Client: A loop tyrosine stands out at this site on a SpoIIAA-like protein from Hymenobacter. What should a minibinder put around it?

The target sequence is: MPTQLTNGFGKVYLTIDYDAANQWVYNDWIGYQTYTGIIAGADACLLPLREHACSCLLNDNRRVIGPWDHAVEWIVTNWANRAAEQGLTHFAHVASPDSLAAHSAEAMHLGIGGRLQMRMFGDMAQAQSWLRAARLGAVEKQVV

The starting binder is: SLIEEMNKLVRRAQRQGRELRRLKRDEGVSKKTVKRRMLKYQMKEIKEFEKILEEEAESEEEAEELLEAFFRRLNRILRRV

In silico complex, binder last:
């Protein structure tokens, strides 16, 4: 069952769901994102990643409104390291082009560097295709 | 009022967007450069409005609703630049 996180006013601002067929965790972020909400959501999605030994994250910002630059430093200096140590290898980020939220995502992408493979997409289908290719590549390497 | 303050900032952002579009069209300033300048300008207005909300909003809920409304209007301007 998907996890729903709500803000102090009862609005769902994030849903987290493990897609077993595709073997990725899906985050659907909704609306304005506070610093504390981002911390809580980023930490919450580490649980299904660990529980399923999942290496792929599909992070959907298409419904995010406004910038979240204030959380970028924490994501880069804290969360990204812990996610990579748990085995996250591929981070697909989907955002509307030319939006305030996409601008924040560009800063995050730059700061993460090579600790995990992050790619930004304006198109959900392209993001999903990239993650499927990554999963197939990982399976092929394990089969020698 | 808070709505009046928001509308004043939106009109300022609209004027800035028109000037940047003119620079792109008339002076050859690149699309990448005008987007960057518009983003920088909008971040200043966001900080300005956040301060107004911190001092004047009746609740955190009101502040968040007005910020969302402001961000939607700023996104429209940014897309057009």
């Amino acid at each position: 069952m998907p996890t729903q996180l709500t803000n102090g006013f009862g609005k769902v601002y994030l849903t987290i769901d493990y897609d077993a067929a595709n073997q990725w965790v899906y985050n659907d972020w909704i609306g304005y994102q506070t610093y504390t909400g981002i911390i809580a959501g980023a930490d919450a999605c580490l649980l299904p990643l660990r529980e399923h030994a999942c290496s792929c994250l599909l992070n959907d910002n298409r419904r995010v409104i406004g910038p979240w630059d204030h959380a970028v430093e924490w994501i880069v200096t804290n969360w990204a390291n812990r996610a990579a140590e748990q085995g996250l290898t591929h981070f697909a980020h989907v955002a509307s082009p030319d939006s305030l939220a996409a601008h924040s995502a560009e800063a995050m992408h730059l700061g993460i560097g090579g600790r995990l493979q992050m790619r930004m997409f304006g198109d959900m289908a392209q993001a999903q295709s990239w993650l499927r290719a990554a999963r197939l590549g990982a399976v092929e390497k394990q089969v020698v | 009022s808070l709505i009046e303050e928001m509308n004043k900032l939106v009109r300022r952002a609209q004027r800035q967007g028109r000037e940047l579009r003119r620079l792109k069209r008339d002076e050859g300033v690149s699309k990448k450069t005008v987007k960057r300048r518009m983003l920088k300008y909008q971040m200043k207005e966001i900080k300005e409005f956040e301060k107004i909300l911190e001092e004047e909003a009746e609740s955190e809920e009101e502040a968040e609703e007005l910020l969302e409304a402001f961000f939607r209007r700023l996104n429209r301007i940014l897309r057009r630049v």

Consultant: That is target Y32. The binder's third helix lies across it and target F9, K11, I65 and D98 to L100, while its second helix reaches target P67 and H103. All structures and binding outcomes here are computed, with no measurements behind them. Each mutant alters the current lead, meaning the best binder so far.

Client: Take R72W with N75Y, in helix 3. R72 rests on target I65, and N75 hydrogen-bonds to the backbone of target L100.

Consultant: Computed binding drops sharply, so the starting design stays. No reliable pose emerges. The large rings may crowd the target loops, but neither can be blamed alone.

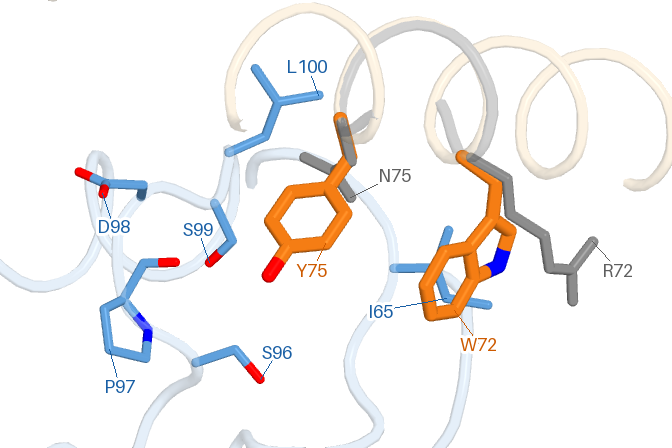
R72W and N75Y overlaid on the earlier pose near target I65 and S96 to L100, with old side chains gray, new ones orange and target residues blue. Each close-up shows one of several predicted models, with close polar atoms joined by dashes; the description keeps to bonds found in a majority of the models.

Client: What about M43F, in helix 2? The methionine touches target P67.

Consultant: Computed binding goes up, and this becomes the current lead. F43 keeps target P67 and adds target H103, probably because a broad ring can span the two.

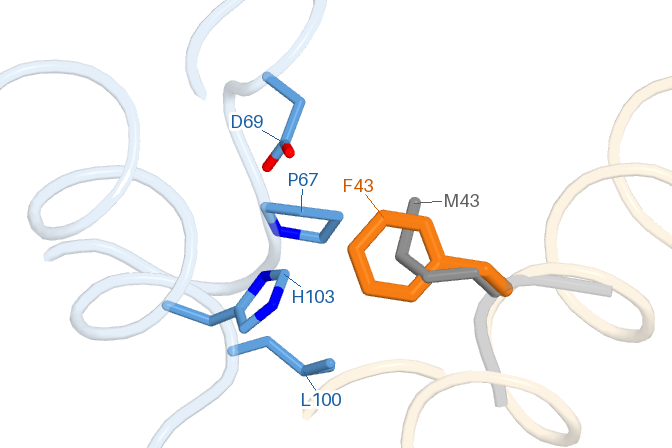
M43F with target P67, D69, L100 and H103.

Client: And E4D? This helix 1 glutamate has no lasting contact with the target.

Consultant: It is predicted to be harmless, but is not kept. D4 is also off the interface. Binder K35 loses a salt bridge to target D98, and binder E68 its packing on target Y32, at no evident cost.

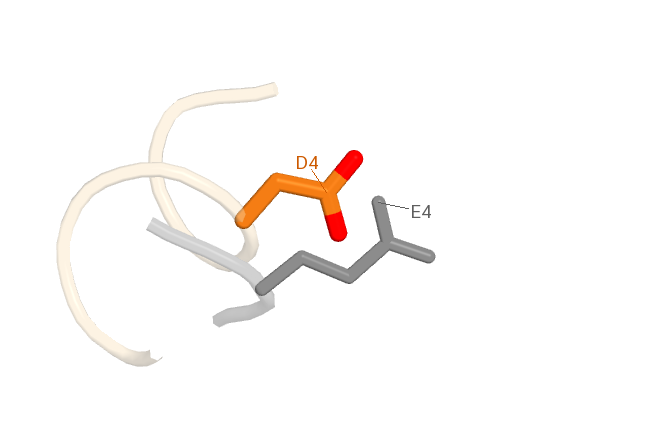
E4D, with no target residue near enough to show.

Client: Suppose F43L replaces the ring lying against target P67 and H103.

Consultant: Computed binding goes down, so F43 stays. Leucine holds target P67 but misses H103, which supports the idea that the ring's reach matters.

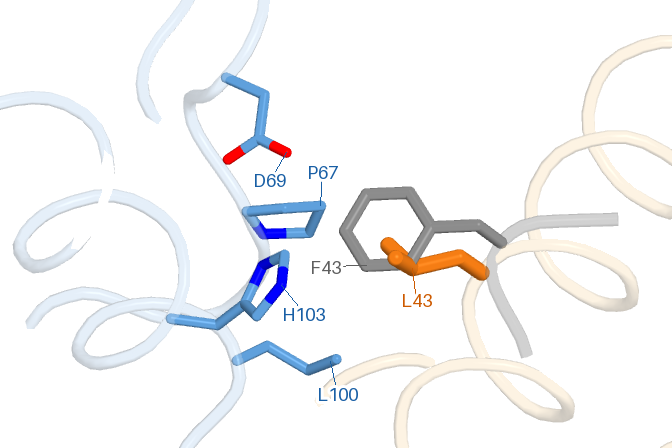
F43L beside target P67, D69, L100 and H103.

Client: How does E68N fare? In helix 3, E68 lies against target Y32 and I65.

Consultant: It is predicted to be very harmful, and is dropped. Asparagine only grazes those residues. It is shorter as well as uncharged, and probably cannot cross the gap.

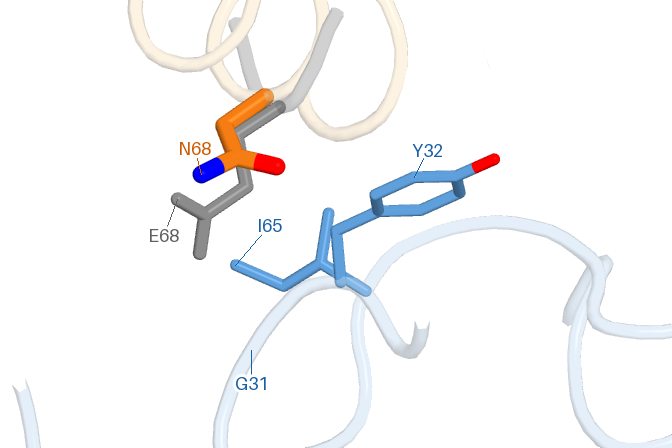
E68N with target G31, Y32 and I65.

Client: Consider K35Y, L67F and L78Y together. K35, in helix 2, forms a salt bridge with target D98. In helix 3, L67 brushes target Y32, and L78 sits against target D98 and S99.

Consultant: Computed binding falls steeply, and the current lead stands. The mutant cannot be placed on the target with confidence. Added bulk or the missing positive charge could be responsible, but their effects cannot be separated.

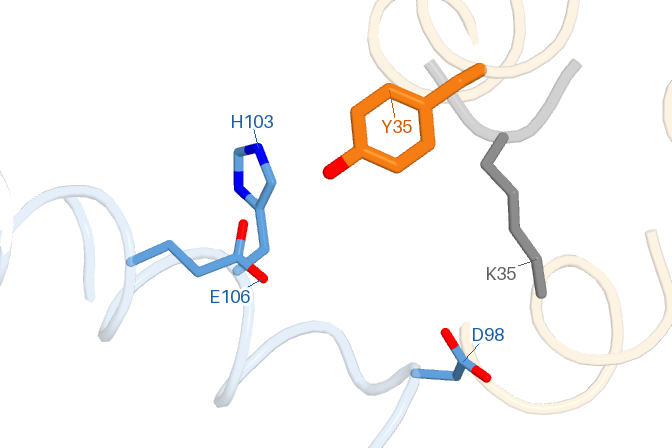
K35Y overlaid on the earlier pose near target D98, H103 and E106.

Client: What does E65D do? E65 is in helix 3 but makes no persistent target contact.

Consultant: Computed binding holds level, and E65 stays. The aspartate just skims target K11, apparently too little to matter.

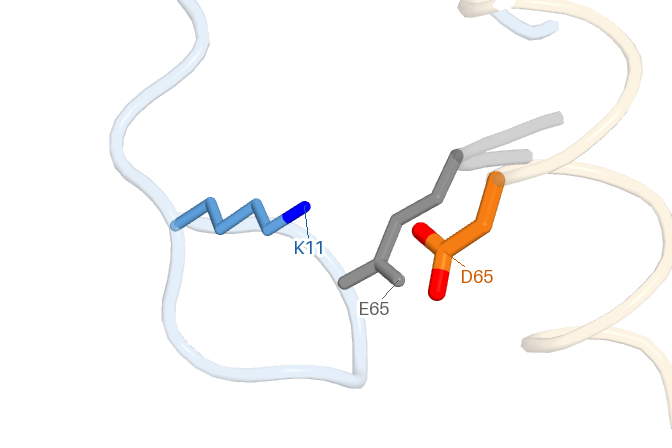
E65D near target K11.

Client: And R72Y alone, where the arginine leans on target I65?

Consultant: The prediction is a large loss of binding, so R72 remains. Tyrosine hardly reaches target I65, and binder N75 stops packing against target L100. A flexible chain may follow this surface better than a rigid ring, which would also fit the tryptophan mutant.

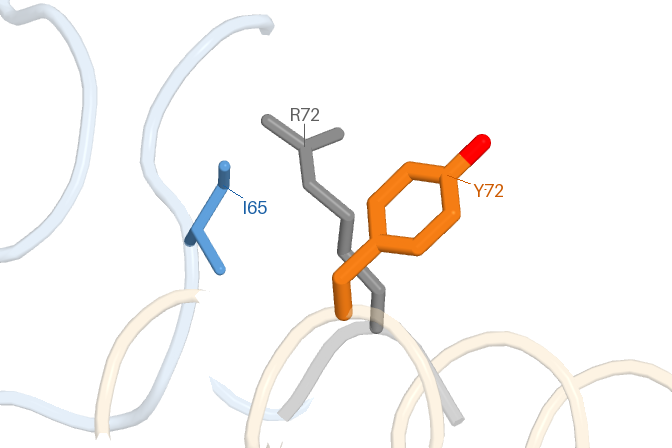
R72Y beside target I65.

Client: What about Y41E with N75D? Y41, in helix 2, is off the interface. N75 touches target S99 and L100 and hydrogen-bonds to the L100 backbone.

Consultant: Computed binding goes up greatly, and both enter the current lead. E41 is still off the interface, D75 makes the same contacts as asparagine, and binder E68 loses its packing on target Y32. The contacts do not explain the gain, and neither substitution can take sole credit.

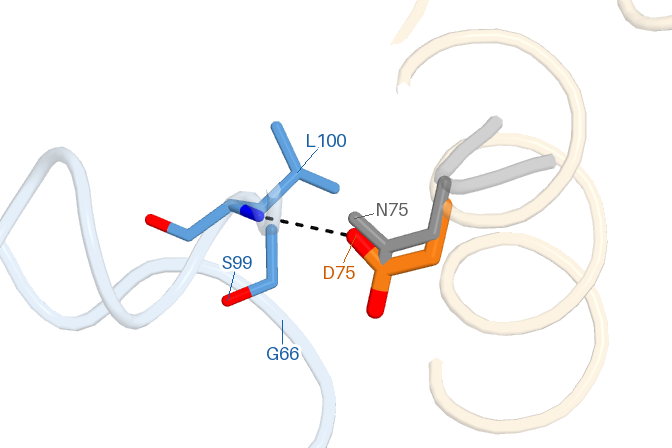
N75D with target G66, S99 and L100.

Client: Take K8R, L23M and L39I. The first two positions, in helix 1, do not engage the target. L39, in helix 2, touches target H103.

Consultant: Predicted binding is about the same, so none is adopted. R8 and M23 remain uninvolved. I39 adds target L100 while binder F71 loses it, perhaps an even trade.

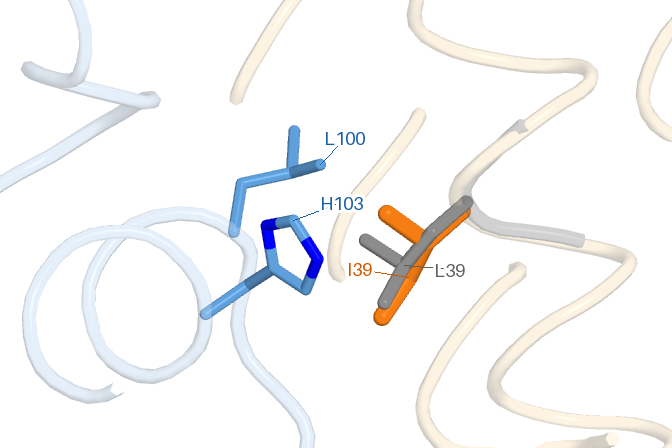
L39I with target L100 and H103.

Client: What happens with D75Q? The aspartate sits against target S99 and L100, bonded to the latter's backbone.

Consultant: Computed binding goes far down, and D75 stays. Glutamine keeps the hydrogen bond and target S99, but not the packing on L100. Elsewhere, binder L39 shifts from target H103 to L100, binder F43 also reaches L100, binder E65 replaces E60 at target F9, and binder E68 loses its salt bridge to target K11. The longer side chain may displace the binder while preserving that hydrogen bond.

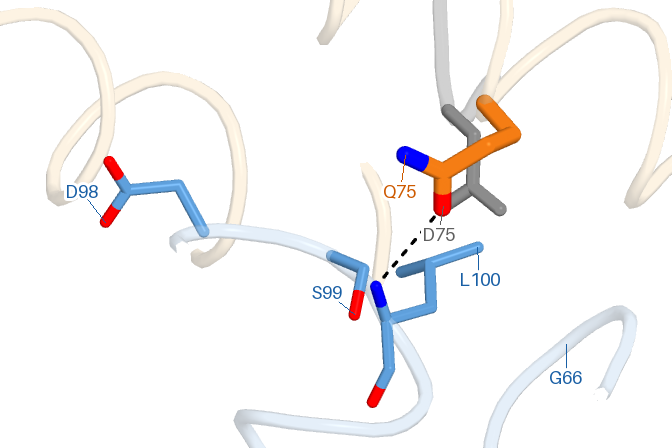
D75Q with target G66, D98, S99 and L100.

Client: How about Q14E, L39I and E60G? Q14, in helix 1, has no regular partner on the target, L39 meets target H103, and E60, in helix 3, meets target F9.

Consultant: The set is predicted to be neutral and is not carried forward. E14 stays out of contact, I39 keeps target H103, and glycine nearly lets go of target F9. Binder F43 loses target H103, and binder F71 and D75 lose packing on target L100. Why that costs so little is unclear.

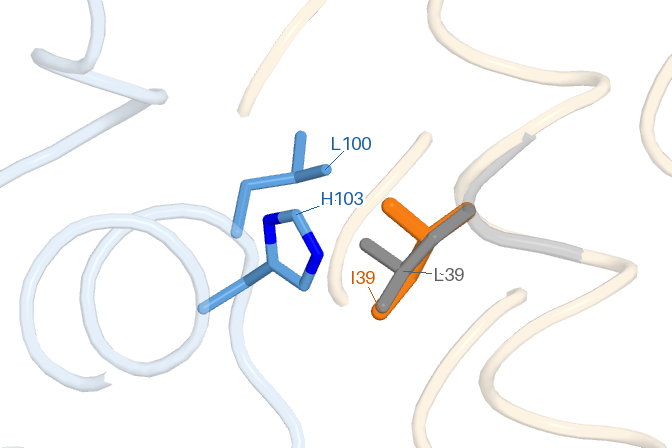
L39I beside target L100 and H103.

Client: And D26E, M38F and L39I? D26 in helix 1 and M38 in helix 2 lack stable target contacts, while L39 again touches target H103.

Consultant: Together they are predicted to be helpful, and all three join the current lead. E26 and F38 remain off the interface, and I39 touches target L100 and H103. Salt bridges form from binder R36 to target E106 and from binder E64 to target K11, and binder E68 hydrogen-bonds to the backbone of target Y32. Packing is lost between binder F43 and target H103, and between binder D75 and target L100. The helices may have settled differently. L39I also appears in two neutral mutants, so it cannot be singled out.

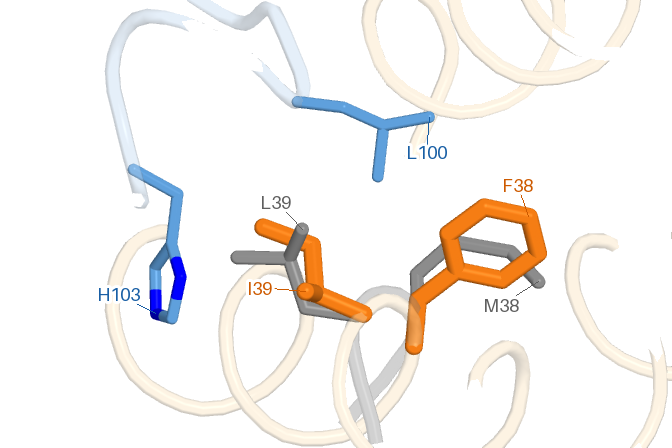
L39I and M38F with target L100 and H103.

Client: What about E68K? The glutamate now pairs with target K11, bonds to the backbone of target Y32, and lies against that residue and target I65.

Consultant: Computed binding declines, so E68 stays. Lysine retains the packing but loses the hydrogen bond and puts a positive charge beside target K11, which probably repels it. That target lysine switches from binder E64 to E65, and binder F43 gains target D69.

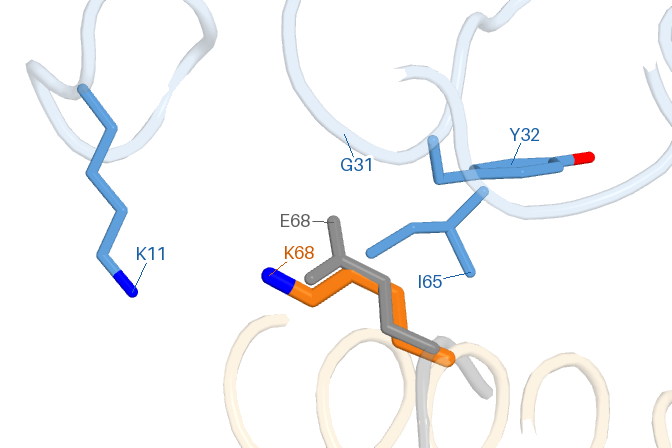
E68K with target K11, G31, Y32 and I65.

Client: Consider E61W, L67M and E68D, all in helix 3. E61 touches target F9, L67 touches target Y32, and E68 engages target K11, Y32 and I65.

Consultant: This mutant is predicted to be very harmful and is set aside. W61 keeps target F9, M67 loses contact, and D68 merely brushes target Y32 and I65. Binder E64 trades its bridge with target K11 for a hydrogen bond to target N7, while binder F71 and R79 lose target L100 and D98, respectively. Shortening position 68 is a plausible cause, given E68N, but is not isolated here.

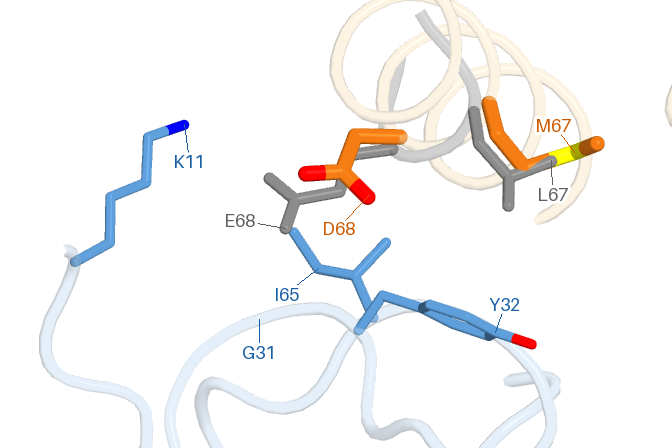
E68D and L67M with target K11, G31, Y32 and I65.

Client: And E50D, E64Q and L78H? E50, in helix 2, grazes target Y32. In helix 3, E64 touches target F9 and pairs with target K11, and L78 covers target D98 and S99.

Consultant: Computed binding goes down, leaving the current lead in place. D50 falls out of contact. Q64 touches target F9 and Y32 but cannot form the salt bridge. H78 gains a hydrogen bond to the backbone of target D98 but loses S99, and binder R79 leaves D98. The new contacts seemingly fail to repay the lost ones.

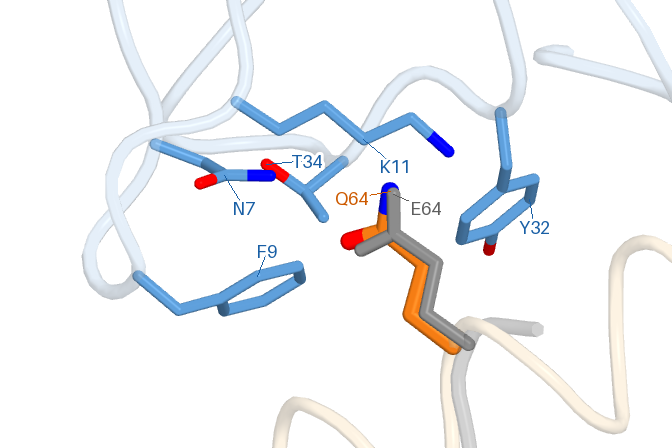
E64Q with target N7, F9, K11, Y32 and T34.

Client: Which design comes out best?

Consultant: The one carrying D26E, M38F, L39I, Y41E, M43F and N75D. Its computed binding is far above the start's, and its interface is predicted with confidence.

Its sequence is: SLIEEMNKLVRRAQRQGRELRRLKREEGVSKKTVKRRFIKEQFKEIKEFEKILEEEAESEEEAEELLEAFFRRLDRILRRV

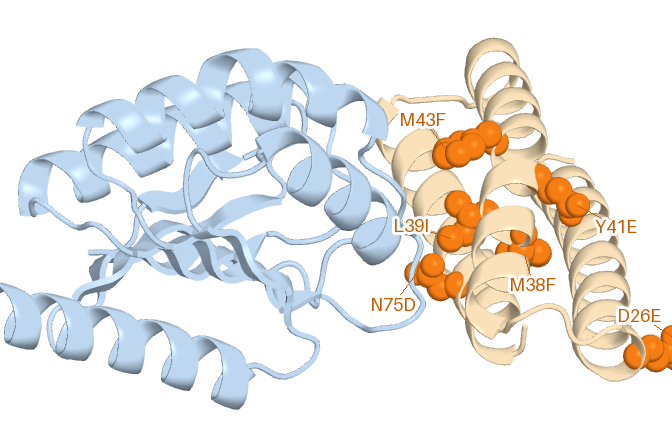
The final complex, with the target pale blue, the binder pale orange and side chains that differ from the start as orange spheres.

Client: So what does this target want from a binder?

Consultant: The predictions favor glutamate at binder position 68, long enough to reach target Y32 and I65 and charged to pair with target K11, as binder E64 also does. They favor a short hydrogen-bonding residue at 75 beside the target L100 backbone, with aspartate in the best design, and arginine at 72 against target I65. At 43 they prefer phenylalanine to methionine or leucine, although its contacts do not persist in the final model.

Binder F71 spans target Y32, I65 to P67 and L100, though no mutant tests it. Around it, binder I39, L67, L74 and L78 supply nonpolar packing, and binder R36 pairs with target E106.

The predictions argue against shortening 68 or reversing its charge, lengthening 75, and putting a ring at 72. Adding several aromatics at once to contacting positions also fares poorly, though the blame there cannot be assigned to any one.